Designing an antibody against a response regulator receiver protein

How can one binder suit a surface that is both oily and acidic? This site on a response regulator receiver protein from Cytophagales combines hydrophobic helix faces, which favor burial, with carboxylates, which need water or polar partners.

Target sequence: MDSNESLSIFIVDDDLFCQNLYEQFIRNLGYTNITLFSDGQECLNRLTDQPDVILLDYRMEPLDGLDVLRKIKRFNPDIYLVVISGQDDLQVAVDALKYGAFDYIIKGQNDFEKIESVLKKIQNVMALLQQRPRGRWQKLLTMLGAI

Starting antibody Fv: VH: DVQLQESGPSLVKPSQTLSLTCSVTGDSITSYFVSWIRKFPGNRLEYMGYVIGELIYNYNPSLKSRISITRDTSKNQYYLDLNSVTTEDTATYYCANIYMNYWGQGTLVTVSA VL: DIVLTQSPATLSVTPGNSVSLSCRASQSIRNELHWYQQKSHESPRLLIKAASKLESGIPSRFSGSGSGTDFTLSINSVETEDFGMYFCQQTFTVNPTFGGGTKLEIK

The predicted pose of the binder on its target:
Amino acid sequence: MDSNESLSIFIVDDDLFCQNLYEQFIRNLGYTNITLFSDGQECLNRLTDQPDVILLDYRMEPLDGLDVLRKIKRFNPDIYLVVISGQDDLQVAVDALKYGAFDYIIKGQNDFEKIESVLKKIQNVMALLQQRPRGRWQKLLTMLGAI
Amino acid sequence: DVQLQESGPSLVKPSQTLSLTCSVTGDSITSYFVSWIRKFPGNRLEYMGYVIGELIYNYNPSLKSRISITRDTSKNQYYLDLNSVTTEDTATYYCANIYMNYWGQGTLVTVSA
Amino acid sequence: DIVLTQSPATLSVTPGNSVSLSCRASQSIRNELHWYQQKSHESPRLLIKAASKLESGIPSRFSGSGSGTDFTLSINSVETEDFGMYFCQQTFTVNPTFGGGTKLEIK
Repeated sequence: MDSNESLSIFIVDDDLFCQNLYEQFIRNLGYTNITLFSDGQECLNRLTDQPDVILLDYRMEPLDGLDVLRKIKRFNPDIYLVVISGQDDLQVAVDALKYGAFDYIIKGQNDFEKIESVLKKIQNVMALLQQRPRGRWQKLLTMLGAI
Repeated sequence: DVQLQESGPSLVKPSQTLSLTCSVTGDSITSYFVSWIRKFPGNRLEYMGYVIGELIYNYNPSLKSRISITRDTSKNQYYLDLNSVTTEDTATYYCANIYMNYWGQGTLVTVSA
Repeated sequence: DIVLTQSPATLSVTPGNSVSLSCRASQSIRNELHWYQQKSHESPRLLIKAASKLESGIPSRFSGSGSGTDFTLSINSVETEDFGMYFCQQTFTVNPTFGGGTKLEIK
């Protein structure tokens, strides 16, 4: 079992076609620990499962993705949040990163390549932080600022 | 820019397998996925499915027993096989990007004795 | 499966007038409704995604509205190039489905 298979990933998207598509792609990359949510509140209720990564759709009802993002980061700032949006909107990207998203991905704009890349990047960050637990916060903040 | 081109026979006999190719240029199909859709006479559209990798697929339940979608990454092509066709499978067949915002030209396949 | 019912089946209009096309879903699909145009001998062309978002390169005379089960495509001041078939499509479920279409024709 390699680290790809142990990474715990939540996918939160109320568009079931898109949710299933991302799940199938991520499983094809070798990740097996995937949990799906079509409701932001259901995702929030399961944060005690301690996911490593959350792929979060920006626009969901009744809670929008930014509200869910902020609540996740208050619960556990170590969760790697990746915001996915159906819109190419600079202000949405800026807001997501400002409130602590690790990355921002636009549906249909090389999104599959970007999902693969961001999952690899998260695994690399996690490996570095395990070497120096006190430095974990410093390295994470530096990487978020560099992005 | 990505281009999609469907190809294959225009005439297929009943009970045979309909086999079509979607050729993709401008991107690698290792990270570019397509959907298959068909349009019947009378303007009815039907989503058919997609494949990701070799073993991960999503097929329209009404076609599940007859459909197979595959790919060859070295040729950068997707393939559609529809088994045991009848005249009711006469349609224009399209490949489109997975989100269906870009479509190929389509290819008309007639199923007739 | 989610059934999309388009009405009317045919809509005759004089160029310069405005029209509205209807799509009704058999259950709520929230805003996951898309509109396509298809002219004779052409492939479908995406006009509107997510009920109301105009696709790049589509004239601003096209607009979409609605959520849940009732959706409308509006064309302000129809031009001769707008005649053809219009389809709605849902992607709310894993098996996308299409409406039966509305033919827009010259009156």

The structures and the effect of every edit come from computational prediction, and none is measured. Numbering is sequential along each chain. Antibody residues are marked heavy or light, and all others are the target's.

What does M to L at heavy position 100 do? The methionine only grazes F17. The modelled interaction gets weaker, and the starting design remains the current lead. The variant has no reliable pose, but branched leucine may fit less easily than flexible methionine.

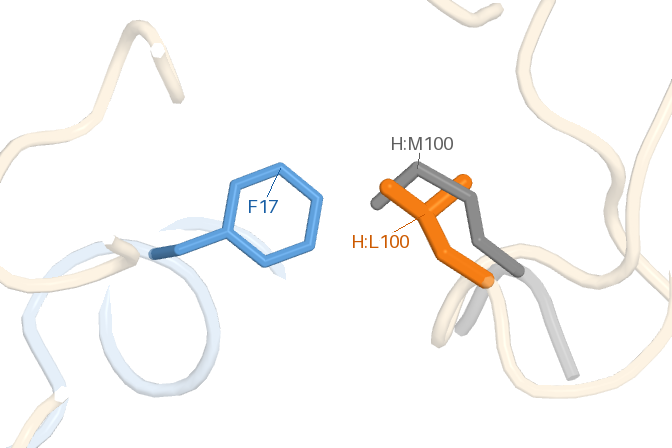
M to L at heavy position 100 beside F17, with the old side chain gray, the new one orange and target residues blue. Dashes in these pictures mark polar contacts in a single prediction; the text goes by what most predictions agree on, which may be fewer bonds.

Does S to T at heavy position 31 matter? The serine rests against E113 and hydrogen bonds to it. The ranking hardly moves, so serine stays. Threonine makes the same contacts, presumably because it retains the hydroxyl.

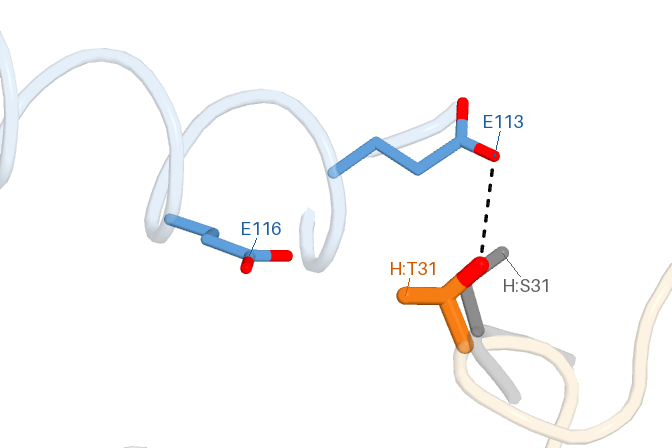
S to T at heavy position 31, with E113 and E116.

What about K to S at light position 49? This framework lysine has no consistent contact with the target. The variant ranks far worse and is dropped. It cannot be placed with confidence, and the starting contacts do not explain the loss.

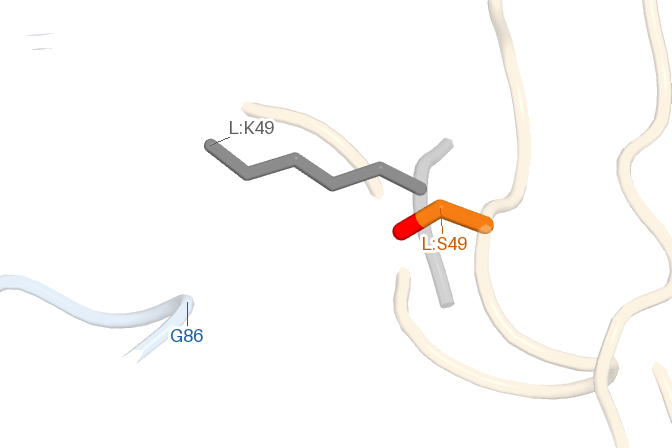
K to S at light position 49, with G86.

How does the light chain take R to N at position 30 together with K to L at position 49? The arginine forms a salt bridge with D14, while the lysine has no steady partner. The pair is predicted to diminish binding sharply and is discarded. No dependable pose emerges. Removing positive charges near an acidic surface may hurt, which would fit both replacements of light K49, though neither edit is isolated here.

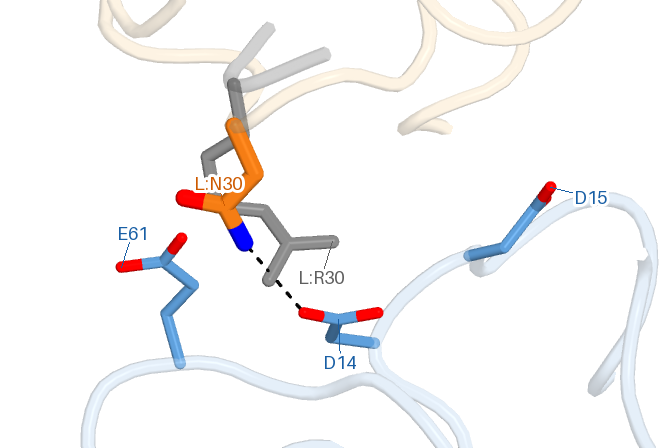
R to N at light position 30, with D14, D15 and E61.

What comes of S to N at heavy position 31, where serine bonds to E113? The variant ranks better and becomes the current lead. Asparagine gives up that bond and brushes F25, F112, E113 and E116. Meanwhile heavy Y47 settles against F17, and heavy D27 no longer sits close to E113. Broader contact and less charge repulsion may both contribute.

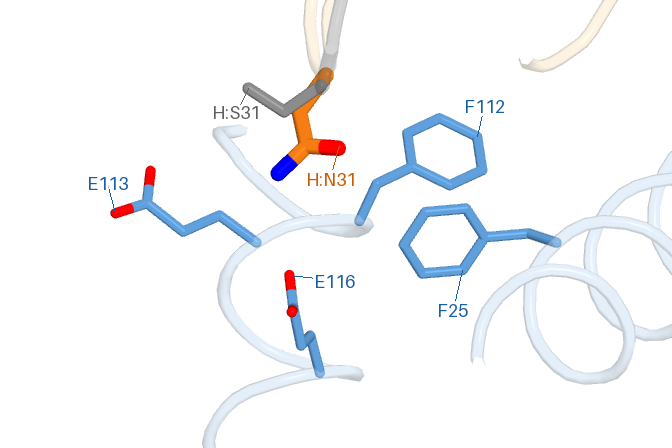
S to N at heavy position 31, with F25, F112, E113 and E116.

And P to A at light position 96, whose ring lies against F17? The prediction is essentially unchanged, and proline is retained. Alanine scarcely reaches F17, and heavy Y47, Y50 and I52 each lose a contact. Closer packing of heavy N31 against F25 and E113 perhaps compensates.

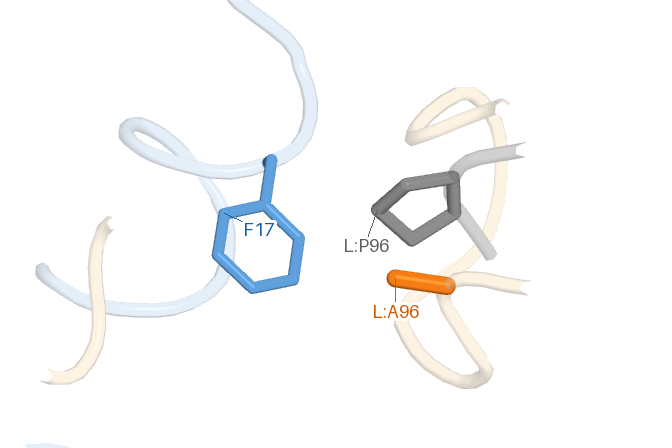
P to A at light position 96, with F17.

What follows from D to N at heavy position 27? The aspartate just skims N110. The variant ranks about level and is not adopted. Asparagine skims N110 too, and heavy N31 packs more closely. With this position already clear of E113, there may be little repulsion left to relieve.

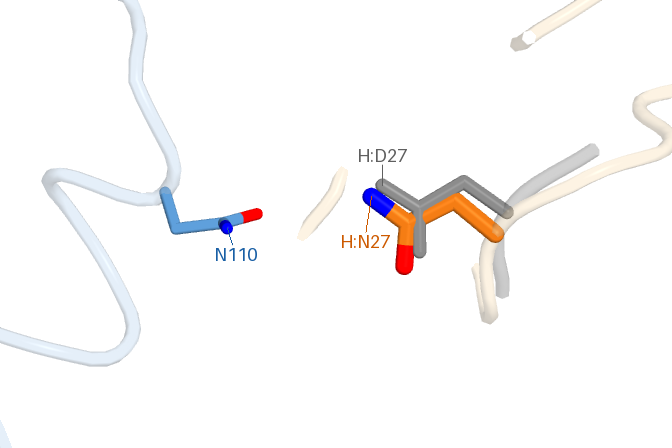
D to N at heavy position 27, with N110.

How does I to F at heavy position 98 fare? The isoleucine nestles against L21 and F112. The modelled interaction gets much weaker, so isoleucine stays. The pose is uncertain, but an aromatic ring may be a poor shape for this space.

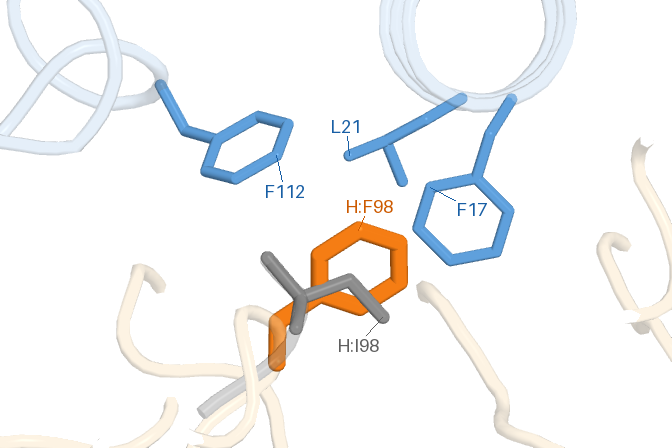
I to F at heavy position 98, with F17, L21 and F112.

What if N to M at heavy position 31, I to W at heavy position 98 and T to E at light position 91 come together? The asparagine lightly touches the patch around F112, the isoleucine meets L21 and F112, and the threonine bonds to D15 while leaning on F17. This variant ranks far worse and is set aside, with no trustworthy pose. Tryptophan's bulk and a new carboxylate near D15 are both plausible causes.

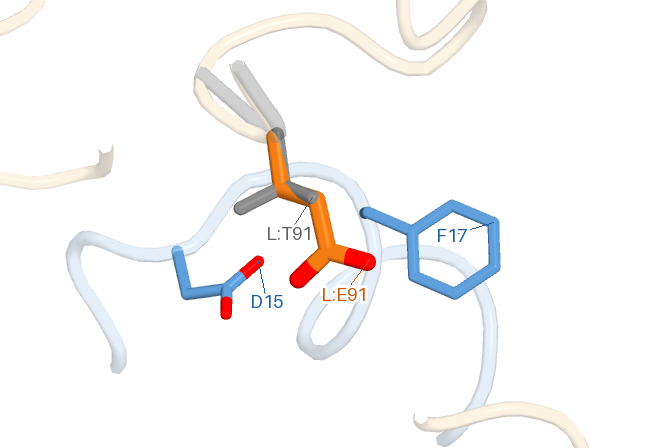
T to E at light position 91, overlaid on the earlier design's pose, with D15 and F17.

What happens with Y to W at heavy position 50, Y to G at heavy position 99 and E to L at light position 32? Heavy Y50 covers F17 and L21 and bonds to N20. Heavy Y99 lies against L21, G108 and F112 and bonds to Y22 and D111. Light E32 sits near the like charges of D14 and D15. Predicted binding falls steeply, and the current lead stands. No pose is convincing. Losing the ring and hydroxyl of heavy Y99 is a likely cost, though the effects cannot be separated.

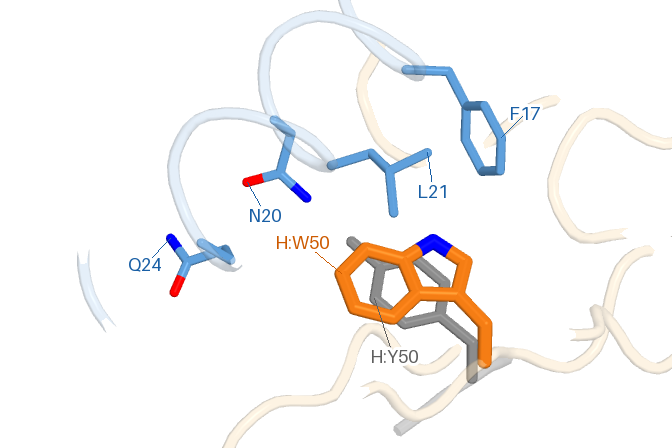
Y to W at heavy position 50, with F17, N20, L21 and Q24.

What does E to H at light position 32 do alone? The glutamate presses on D15, with D14 nearby. The modelled interaction gets stronger, making this the current lead. Histidine touches both aspartates and hydrogen bonds to the side chain and backbone of D14, apparently replacing repulsion with a polar partnership.

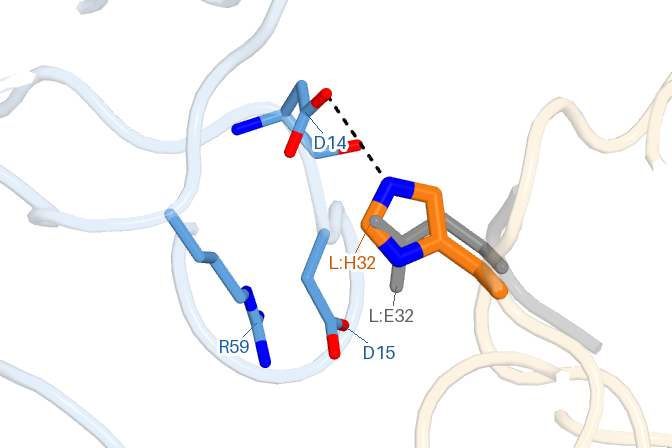
E to H at light position 32, with D14, D15 and R59.

How about I to L at heavy position 98, against L21 and F112? The variant ranks far worse and is dropped. Leucine touches the same residues, so the contacts offer no explanation. The exact shape of isoleucine, which branches nearer the backbone, may matter.

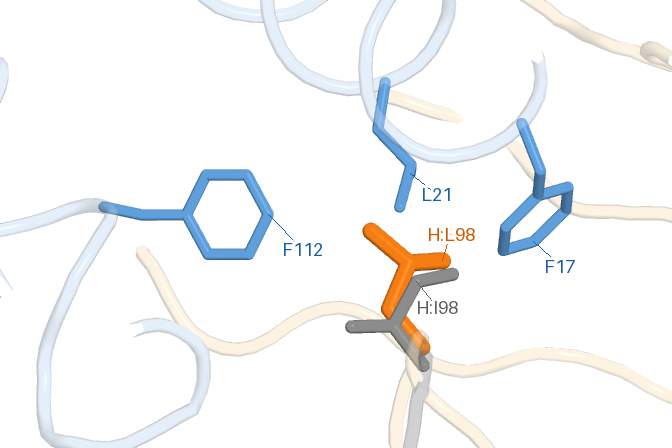
I to L at heavy position 98, with F17, L21 and F112.

What is the effect of F to Y at heavy position 33, whose ring meets F25 and F112? Predicted binding holds steady, and phenylalanine stays. Tyrosine keeps both contacts, although heavy I52 loses its packing against L21. The added hydroxyl seems to find no partner.

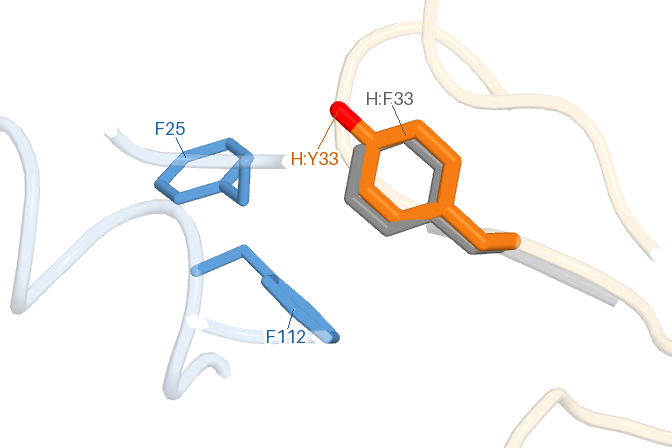
F to Y at heavy position 33, with F25 and F112.

Where does the heavy chain stand with N to S at position 31 plus I to L at position 98? The asparagine now packs against F25, F112 and E113 and bonds to E116, while the isoleucine contacts L21 and F112. The modelled interaction is much weaker, and neither edit is kept. Serine has no stable contact, leucine retains both neighbors, and heavy I52 slips from L21. Leucine alone was already costly and could account for the drop.

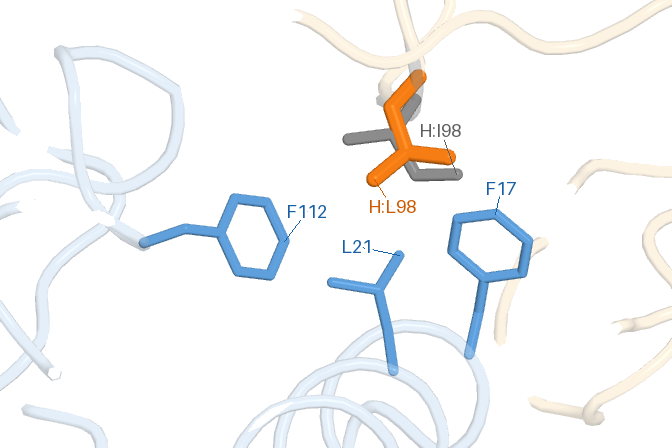
I to L at heavy position 98 in the paired variant, with F17, L21 and F112.

What do H to S at light position 32 and F to G at light position 92 do jointly? The histidine bonds to D14 and touches D15, while the phenylalanine only brushes D14 and L16. The pair is predicted to boost binding and joins the current lead. Serine grazes both aspartates, glycine grazes L16, and light T91 gains a backbone-to-backbone hydrogen bond with L16. However, light R30 loses its salt bridge to D14, and heavy Y50 loses a bond to Q24. Smaller residues may let the loop backbone settle better, but neither edit can be credited alone.

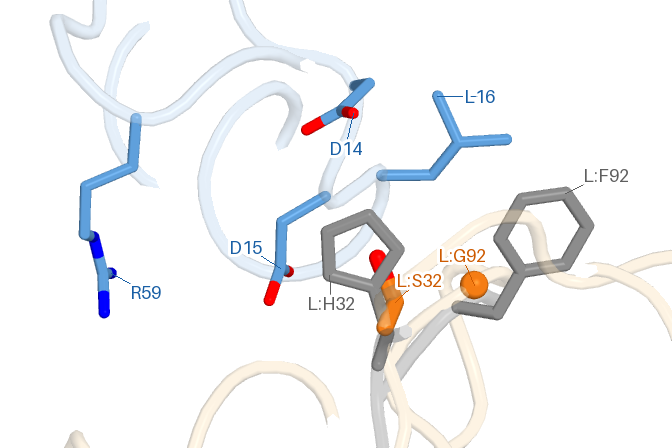
H to S at light position 32 and F to G at light position 92, with D14, D15, L16 and R59.

What results from L to D at heavy position 55, K to T at light position 53 and T to S at light position 93? The leucine has no lasting contact, the lysine skims Q87, and the threonine skims L16 and F17. The variant ranks better, and all three edits are carried forward. Light T53 hydrogen bonds to R59, while the other two positions engage much as before. Heavy Y50 and the backbone of heavy Y57 gain bonds to Q24, and heavy N31 packs against E113. A hydroxyl plausibly suits R59 better than a positive lysine does, though its share of the gain is unknown.

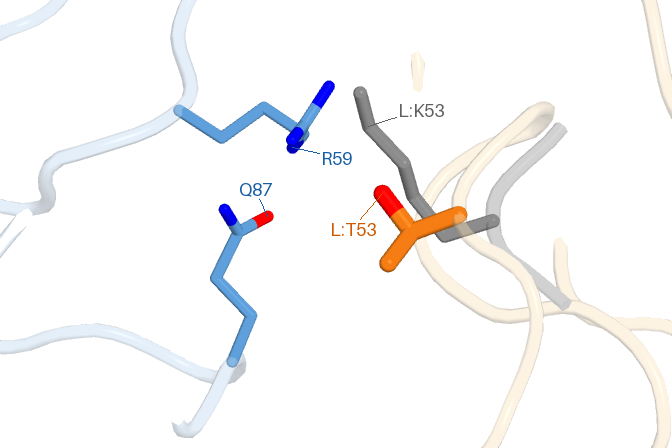
K to T at light position 53, with R59 and Q87.

Which design comes out best? This last variant does, ranking far better than the start. It carries heavy N31 and D55 with light S32, T53, G92 and S93.

Final sequence: VH: DVQLQESGPSLVKPSQTLSLTCSVTGDSITNYFVSWIRKFPGNRLEYMGYVIGEDIYNYNPSLKSRISITRDTSKNQYYLDLNSVTTEDTATYYCANIYMNYWGQGTLVTVSA VL: DIVLTQSPATLSVTPGNSVSLSCRASQSIRNSLHWYQQKSHESPRLLIKAASTLESGIPSRFSGSGSGTDFTLSINSVETEDFGMYFCQQTGSVNPTFGGGTKLEIK

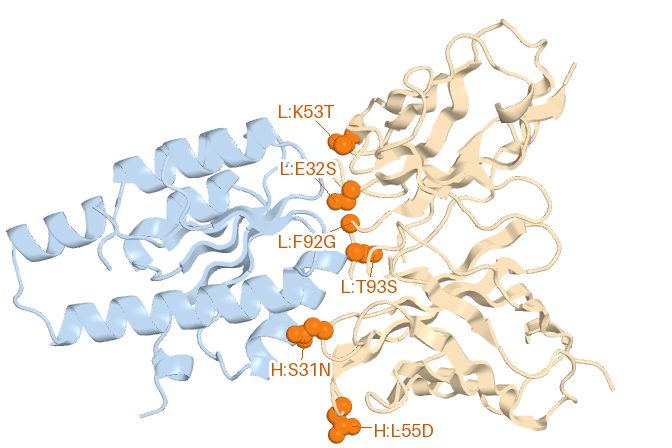
The whole final complex, with the target pale blue, the binder pale orange and side chains that differ from the start as orange spheres.

So what does this target want from a binder? The predictions favor a closely fitted hydrophobic cover over F17, L21, F25 and F112: aromatic rings at heavy positions 33, 50 and 99, isoleucine at heavy positions 52 and 98, and methionine at heavy position 100. Heavy Y50 and Y99 also supply hydrogen bonds, and asparagine suits heavy position 31 at the edge.

Along the target's loops, they favor small, neutral polar residues, such as light S32 and T91 by D15 and light T53 by R59, with backbone bonds from light T91 to L16 and F17. They also favor keeping light K49, which bonds to the backbone of G86 in the final model, and possibly light R30. They argue against placing acids beside D14 and D15, and against reshaping heavy I98 or M100, even with a residue as similar as leucine.